Designing a nanobody against a Falsiroseomonas response regulator

A glutamate sits on a helix of this target, a response regulator from Falsiroseomonas, beside a nonpolar stretch of leucine, methionine and alanine. The binder is a nanobody, and both chains are numbered sequentially. Every structure and binding effect described here is computed, not measured.

Target sequence: MQARRQSAPEVFRLDITAPPQRPARAERRPRHDEHPARTVLVVEDETLSAMAMAETLEQSGFHVSGMAGSETEALQLAAAAPPAFAVVDIKLGHGGNGLNVGRVLTQRGVTVLYASAYGPGFRQEMEDSGGRACLQKPFAVADLPGALEALEQLGRGQAPRAWPPGFHLFVD

Starting nanobody: QLQLVESGGGLVQAGGSLRLSCTASGSVLVMGWFRQGPGKEREFVAYISWRSGRTYYADSVKGRFTISRDNAKNTLYLQMNSLKSEDTAVYYCAAVLPDSVDSHVWGKGTRVTVSS

That glutamate is target E55, which initially accepts hydrogen bonds from binder Y47, S49 and the W50 backbone. Nearby, binder F34, A94, V96, H104 and W106 surround target L48. Each variant edits the nanobody and is compared with the reference, the best design so far.

1. Is the binder with V96I predicted to be weaker or stronger? Weaker. V96 rests against target L48 and A52, and isoleucine also reaches target S49. The nanobody shifts, trading several contacts and losing the hydrogen bond from its S52 to target E58. The extra carbon may not fit comfortably here.

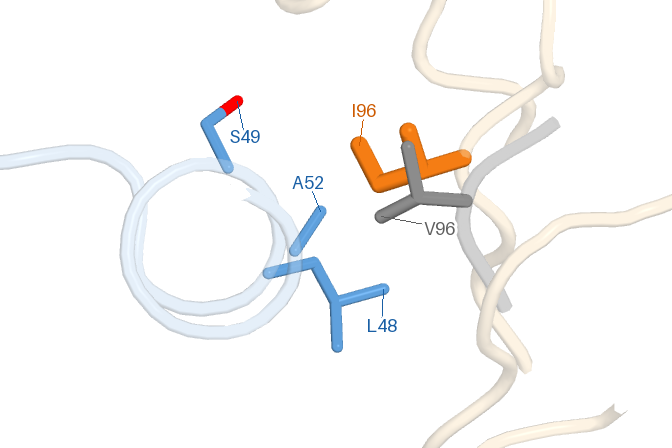
V96I beside target L48, S49 and A52, with the old side chain gray, the new one orange and target residues blue. These views use one predicted model apiece and draw its polar contacts as dashes; the discussion ignores those that don't recur across predictions.

2. Which direction does predicted binding move with Y47H+D99Y? Nowhere; it stays about flat, and the reference stands. Histidine keeps the tyrosine's contact with target M51 but loses its hydrogen bond to E55, while binder position 99 still only grazes the target. That bond seems dispensable, at least in this pairing.

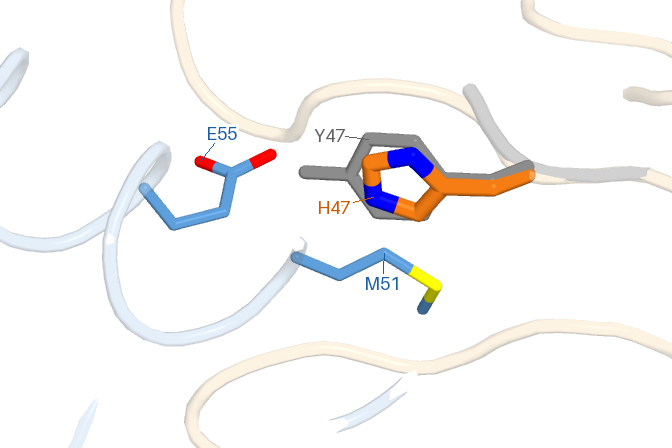
Y47H near target M51 and E55, with the old binder overlaid on the new pose.

3. Is G32S+Y47E+Y56F modelled as beneficial, detrimental or neutral? Detrimental, by a wide margin. Binder Y47 and Y56 lie against target M51 and M67 in the reference, but the variant cannot be placed reliably. A glutamate near target E55 could be repelled, though no single edit can be blamed.

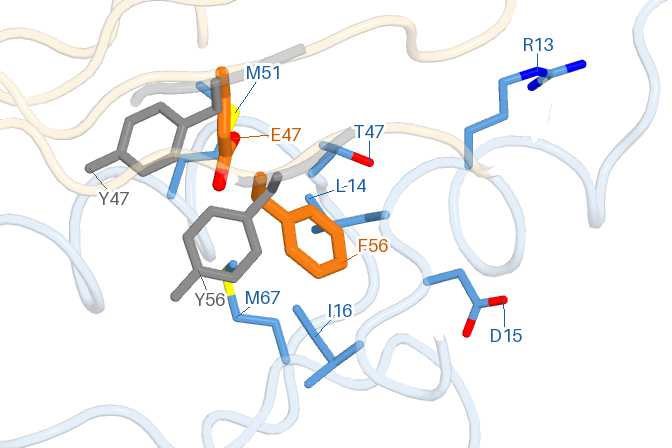
Y47E+Y56F laid onto the earlier pose, with target residues including T47, M51 and M67.

4. Weaker or stronger: what is expected of the binder with W50R+R51T? Stronger, and it becomes the reference. Arginine keeps the backbone hydrogen bond to target E55 but loses tryptophan's packing there. Threonine gives up binder R51's bonds to the backbone of target E58 and Q59, stays against both, and bonds to E55 through its backbone and hydroxyl. Better satisfying that carboxylate may explain the pair's gain.

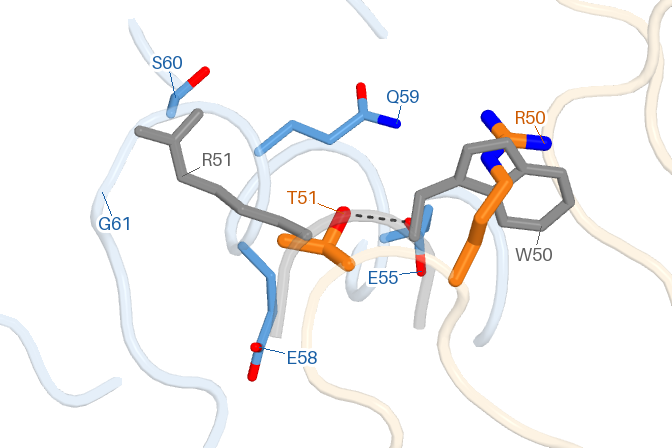
W50R+R51T beside target E55, E58 and Q59.

5. Which way does computed binding go with R54Y? Downward. Binder R54 forms a salt bridge with target E58 and hydrogen bonds to H63 and the V64 backbone. Tyrosine finds no lasting partner as the pose changes, suggesting that this polar edge suits a long, positively charged donor.

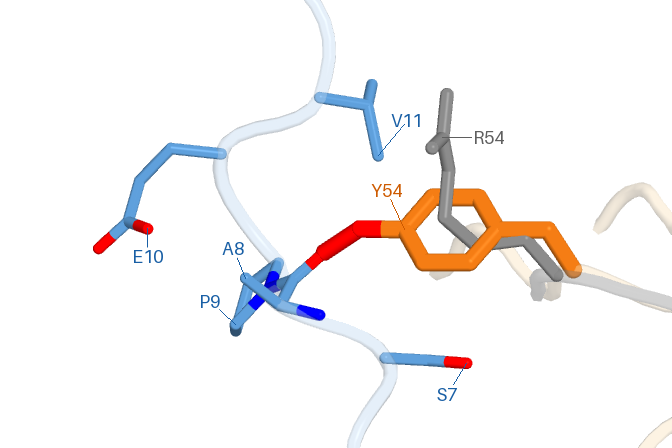
R54Y with target S7 through V11, the old binder superimposed on the new pose.

6. Which label fits the prediction for D99S: beneficial, detrimental or neutral? Neutral, so the edit is not kept. Aspartate and serine both merely brush target A140, and the negative charge appears to contribute little.

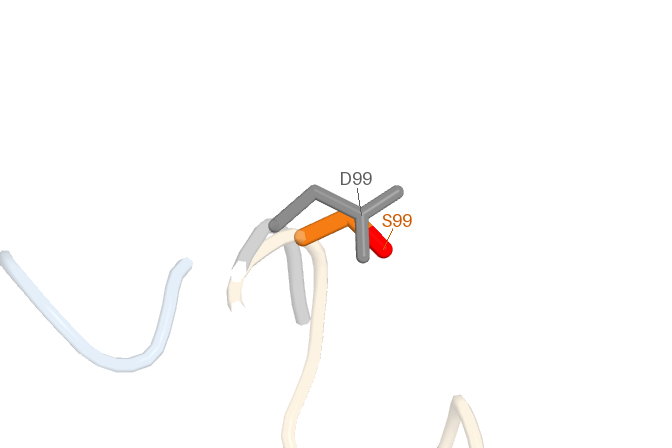
D99S, with no target residue near enough to draw.

7. Does M31L make the modelled binder weaker or stronger? Stronger, and the edit joins the reference. Methionine only skims target M51, and leucine has no steady target contact. The nanobody moves, bringing its F44 onto target M51 and its V101 off target V141. The effect may be indirect, since the edited residue's own contacts do not explain it.

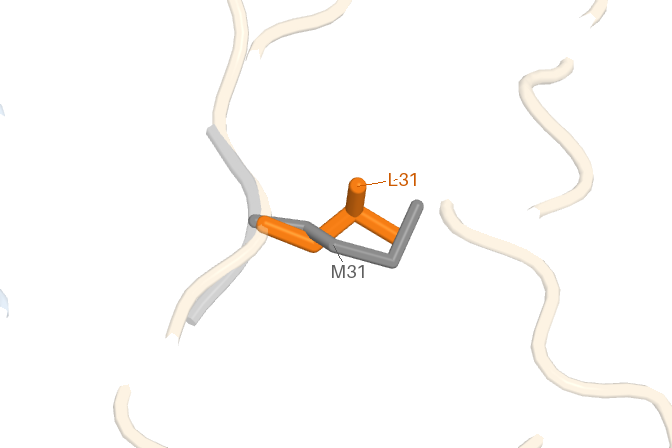
M31L, with the old binder overlaid on the new pose and no target residue within drawing range.

8. Where does predicted binding head with L29I+R54Y+H104A? Sharply downward. Isoleucine keeps leucine's partners, but tyrosine exchanges the bonds to target E58 and V64 for packing against T17 and P23. Alanine loses histidine's hydrogen bond to target S49 and nearly all its packing on E46 and L48. Binder D102 also releases target S49. Losing polar anchors in separate regions plausibly adds up.

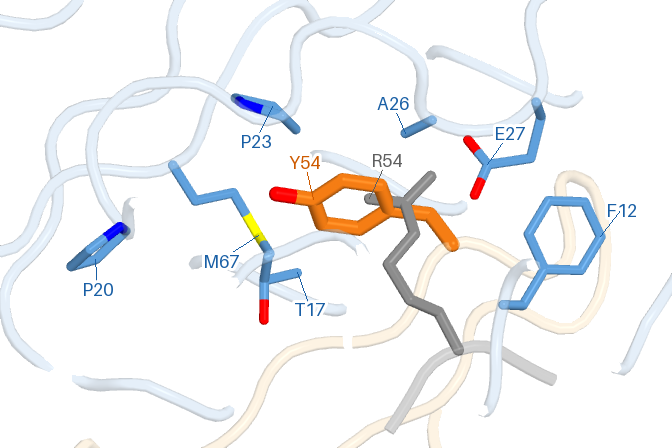
R54Y among target residues including T17, P23 and M67.

9. Is the computed effect of S49T+Y56H beneficial, detrimental or neutral? Strongly detrimental. Threonine retains a hydroxyl, yet loses binder S49's hydrogen bond to target E55. Histidine still meets target M67 as tyrosine does. The added methyl may disturb the fit around E55, but the pose shifts and neither edit is tested alone.

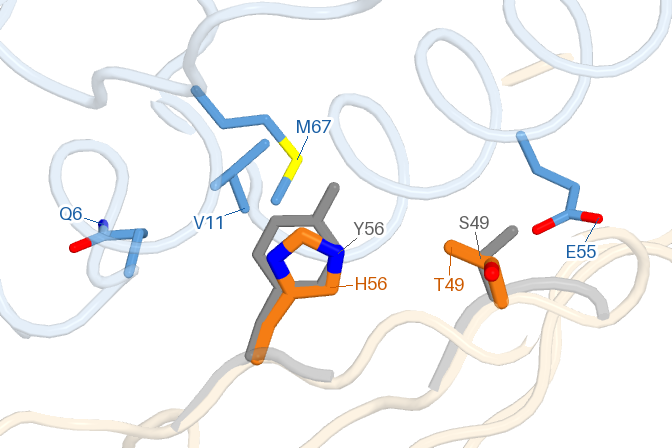
S49T+Y56H near target E55 and M67, with the old binder laid onto the new pose.

10. Is D99S predicted to be weaker or stronger now that the reference carries L31? Neither, and the reference stays. Both side chains sit at the fringe of target F139, A140 and V141, again suggesting little role for the charge.

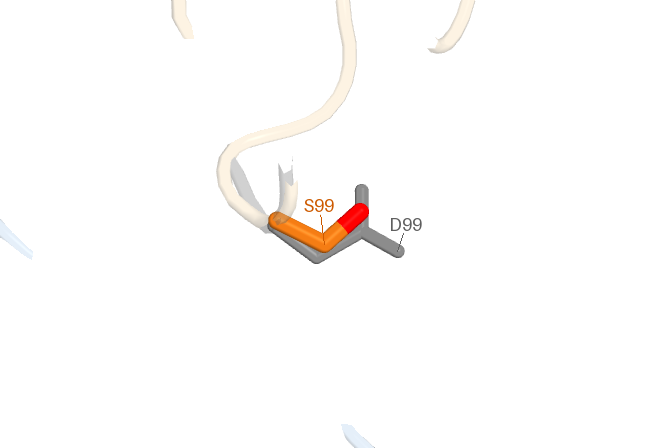
D99S, with the old binder superimposed on the new pose and no target residue close enough to show.

11. Which direction does modelled binding take with S100K? Downward. Serine lightly touches target F139 and V141, whereas lysine settles on nothing. Binder L29 leaves target V141, and binder V30 and V101 leave target A52. The long, charged side chain may cost packing by displacing its neighbours.

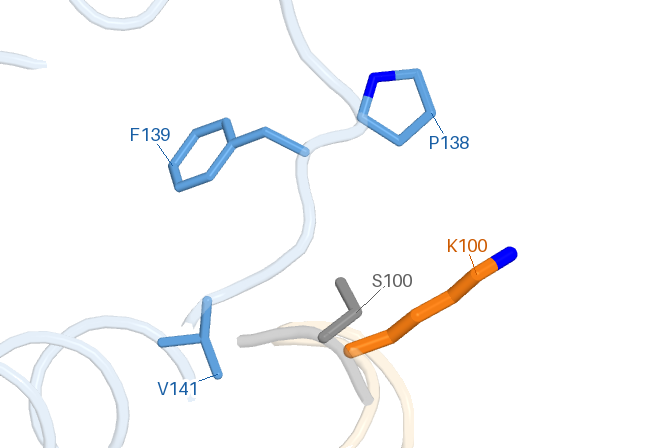
S100K beside target P138, F139 and V141.

12. Beneficial, detrimental or neutral: what is the prediction for L29Q+P98Y? Neutral, so neither edit is carried forward. Glutamine keeps leucine's contacts with target A52, E55 and V141 and adds a hydrogen bond to Q59. Binder position 98 goes from grazing target V141 to a backbone hydrogen bond with it. New polar bonds may only repay the cost of shedding water.

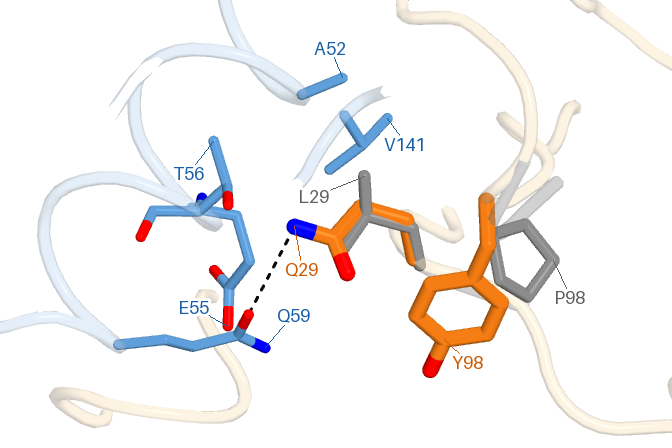
L29Q+P98Y near target A52, E55, Q59 and V141, with the old binder overlaid on the new pose.

13. Should we expect a weaker or stronger binder with V96N+D99S+S100P? Weaker, in the prediction. Serine and proline pack against target A140 and P138, and the binder loop gains backbone bonds to target F139 and V141, while binder L29 and V101 lose some packing. Asparagine keeps valine's place against target L48 and A52. A polar amide probably suits that greasy spot poorly, though the edits are not separated.

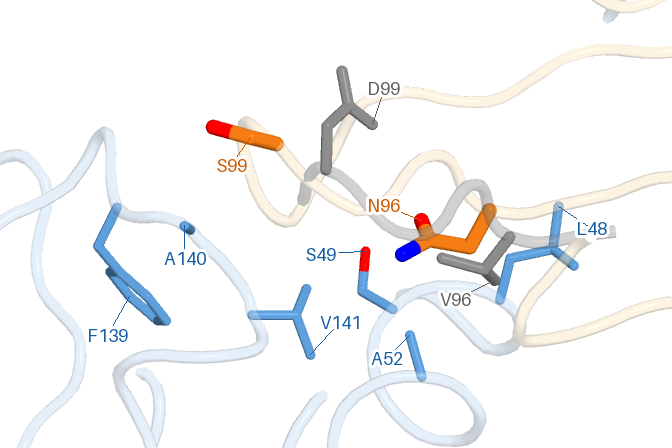
V96N+D99S with target L48, S49, A52 and F139 through V141.

14. Which way does predicted binding move with L29M+H104Y? Far downward. Methionine keeps leucine's partners. Tyrosine retains histidine's contact with target L48 and hydrogen bond to target S49, but loses E46. The larger ring may strain the shifted pose, but these modest contact changes do not explain so large a drop.

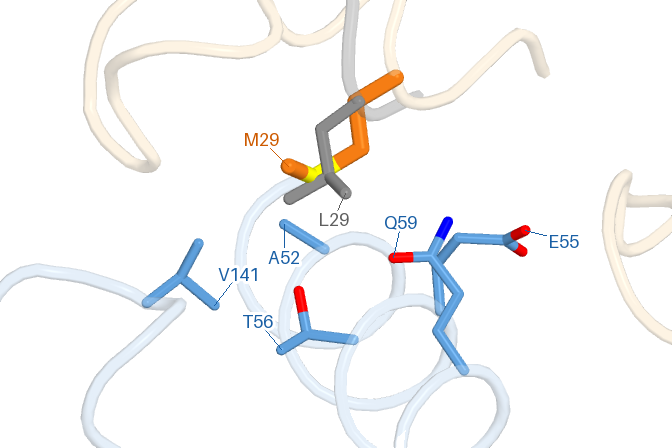
L29M beside target A52, E55, T56, Q59 and V141.

15. Is R50W+D99E computed to be beneficial, detrimental or neutral? Detrimental. In the current reference, binder R50 only brushes target E55 and Q59, and tryptophan restores a backbone bond to E55. Binder position 99 remains peripheral. Binder V101 leaves target A52 while contacts with target V141 grow, so the contacts offer no clear cause.

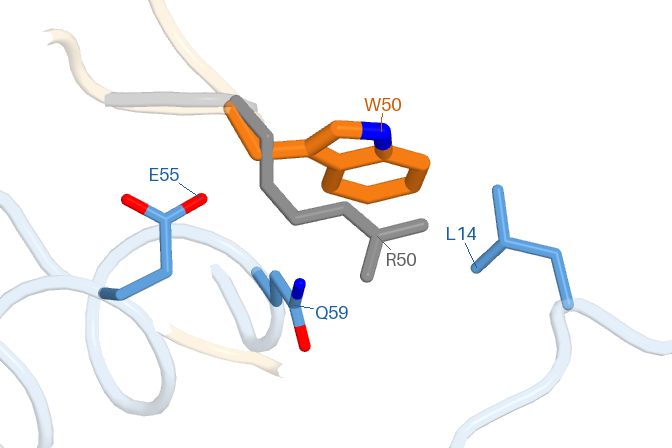
R50W near target L14, E55 and Q59, with the old binder laid onto the new pose.

16. Is the binder with V101L modelled as weaker or stronger? Weaker. Leucine still meets target M53 and F139 and reaches V141, but loses valine's contact with A52 and backbone bond to target S49. Binder D102 loses its bond to that serine too. The longer side chain seems to push the loop out of position.

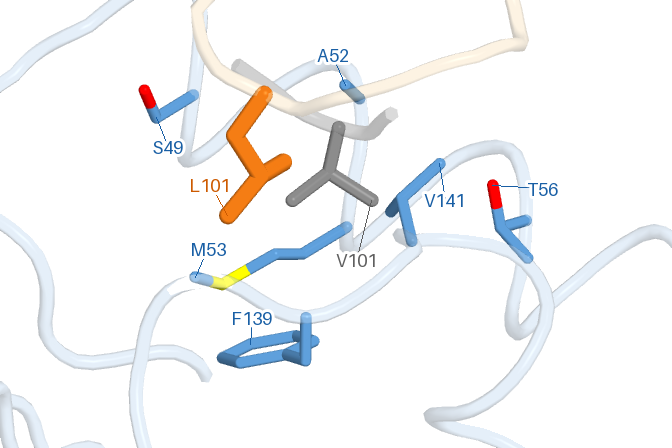
V101L among target S49, A52, M53, F139 and V141.

17. Which direction does computed binding move with L29F+L31M+D99S? Upward, making this the reference. Phenylalanine keeps leucine's contacts with target A52, E55 and V141 and extends to T56 and Q59. The restored methionine and the serine hardly touch the target, while binder P98 and V101 gain backbone bonds to target V141 and F139, respectively. The ring's wider coverage is a plausible contributor, but L29F is never tested alone.

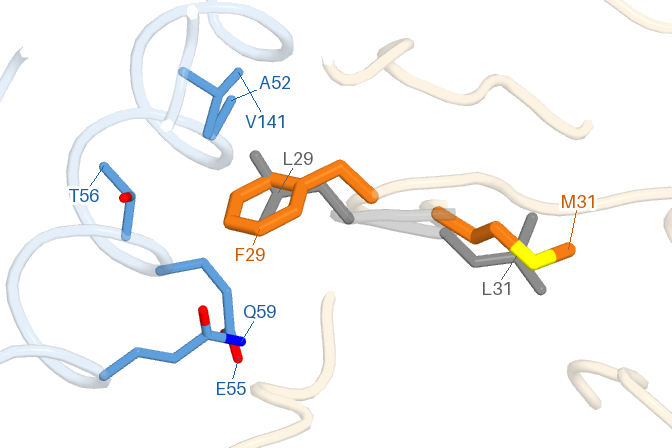
L29F+L31M with target A52, E55, T56, Q59 and V141.

The best design overall carries L29F+W50R+R51T+D99S relative to the start. It is predicted to bind far better, and its interface is modelled with confidence.

Final nanobody: QLQLVESGGGLVQAGGSLRLSCTASGSVFVMGWFRQGPGKEREFVAYISRTSGRTYYADSVKGRFTISRDNAKNTLYLQMNSLKSEDTAVYYCAAVLPSSVDSHVWGKGTRVTVSS

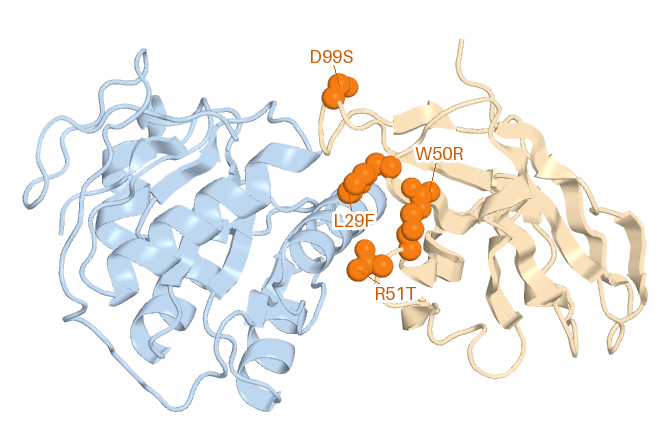
The final complex, with the target pale blue, the binder pale orange and side chains that differ from the start as orange spheres.

The predictions favor a binder that surrounds target E55 with hydrogen bond donors, here the hydroxyls of binder Y47, S49 and T51 and the backbone at positions 50 and 51. They also favor nonpolar cover for target L48, M51 and A52, supplied by binder V30, F34, F44, V96 and W106. In the best combination, an aromatic ring at binder position 29 spans the helix and target V141.

On the binder, valine is the preferred size at 96 and 101. Arginine is preferred to tyrosine at 54, although in the final model it holds only the backbone of target V64. Binder D102 and H104 bond to target S49, and D102 also pairs with target K137 despite lying near the like charge of E44. Binder position 99 accepts aspartate or serine about equally.

The predictions discourage enlarging either valine or placing lysine at binder position 100. Combinations that replace binder S49 or H104, or put glutamate at 47, fare worst, though the blame within them remains uncertain.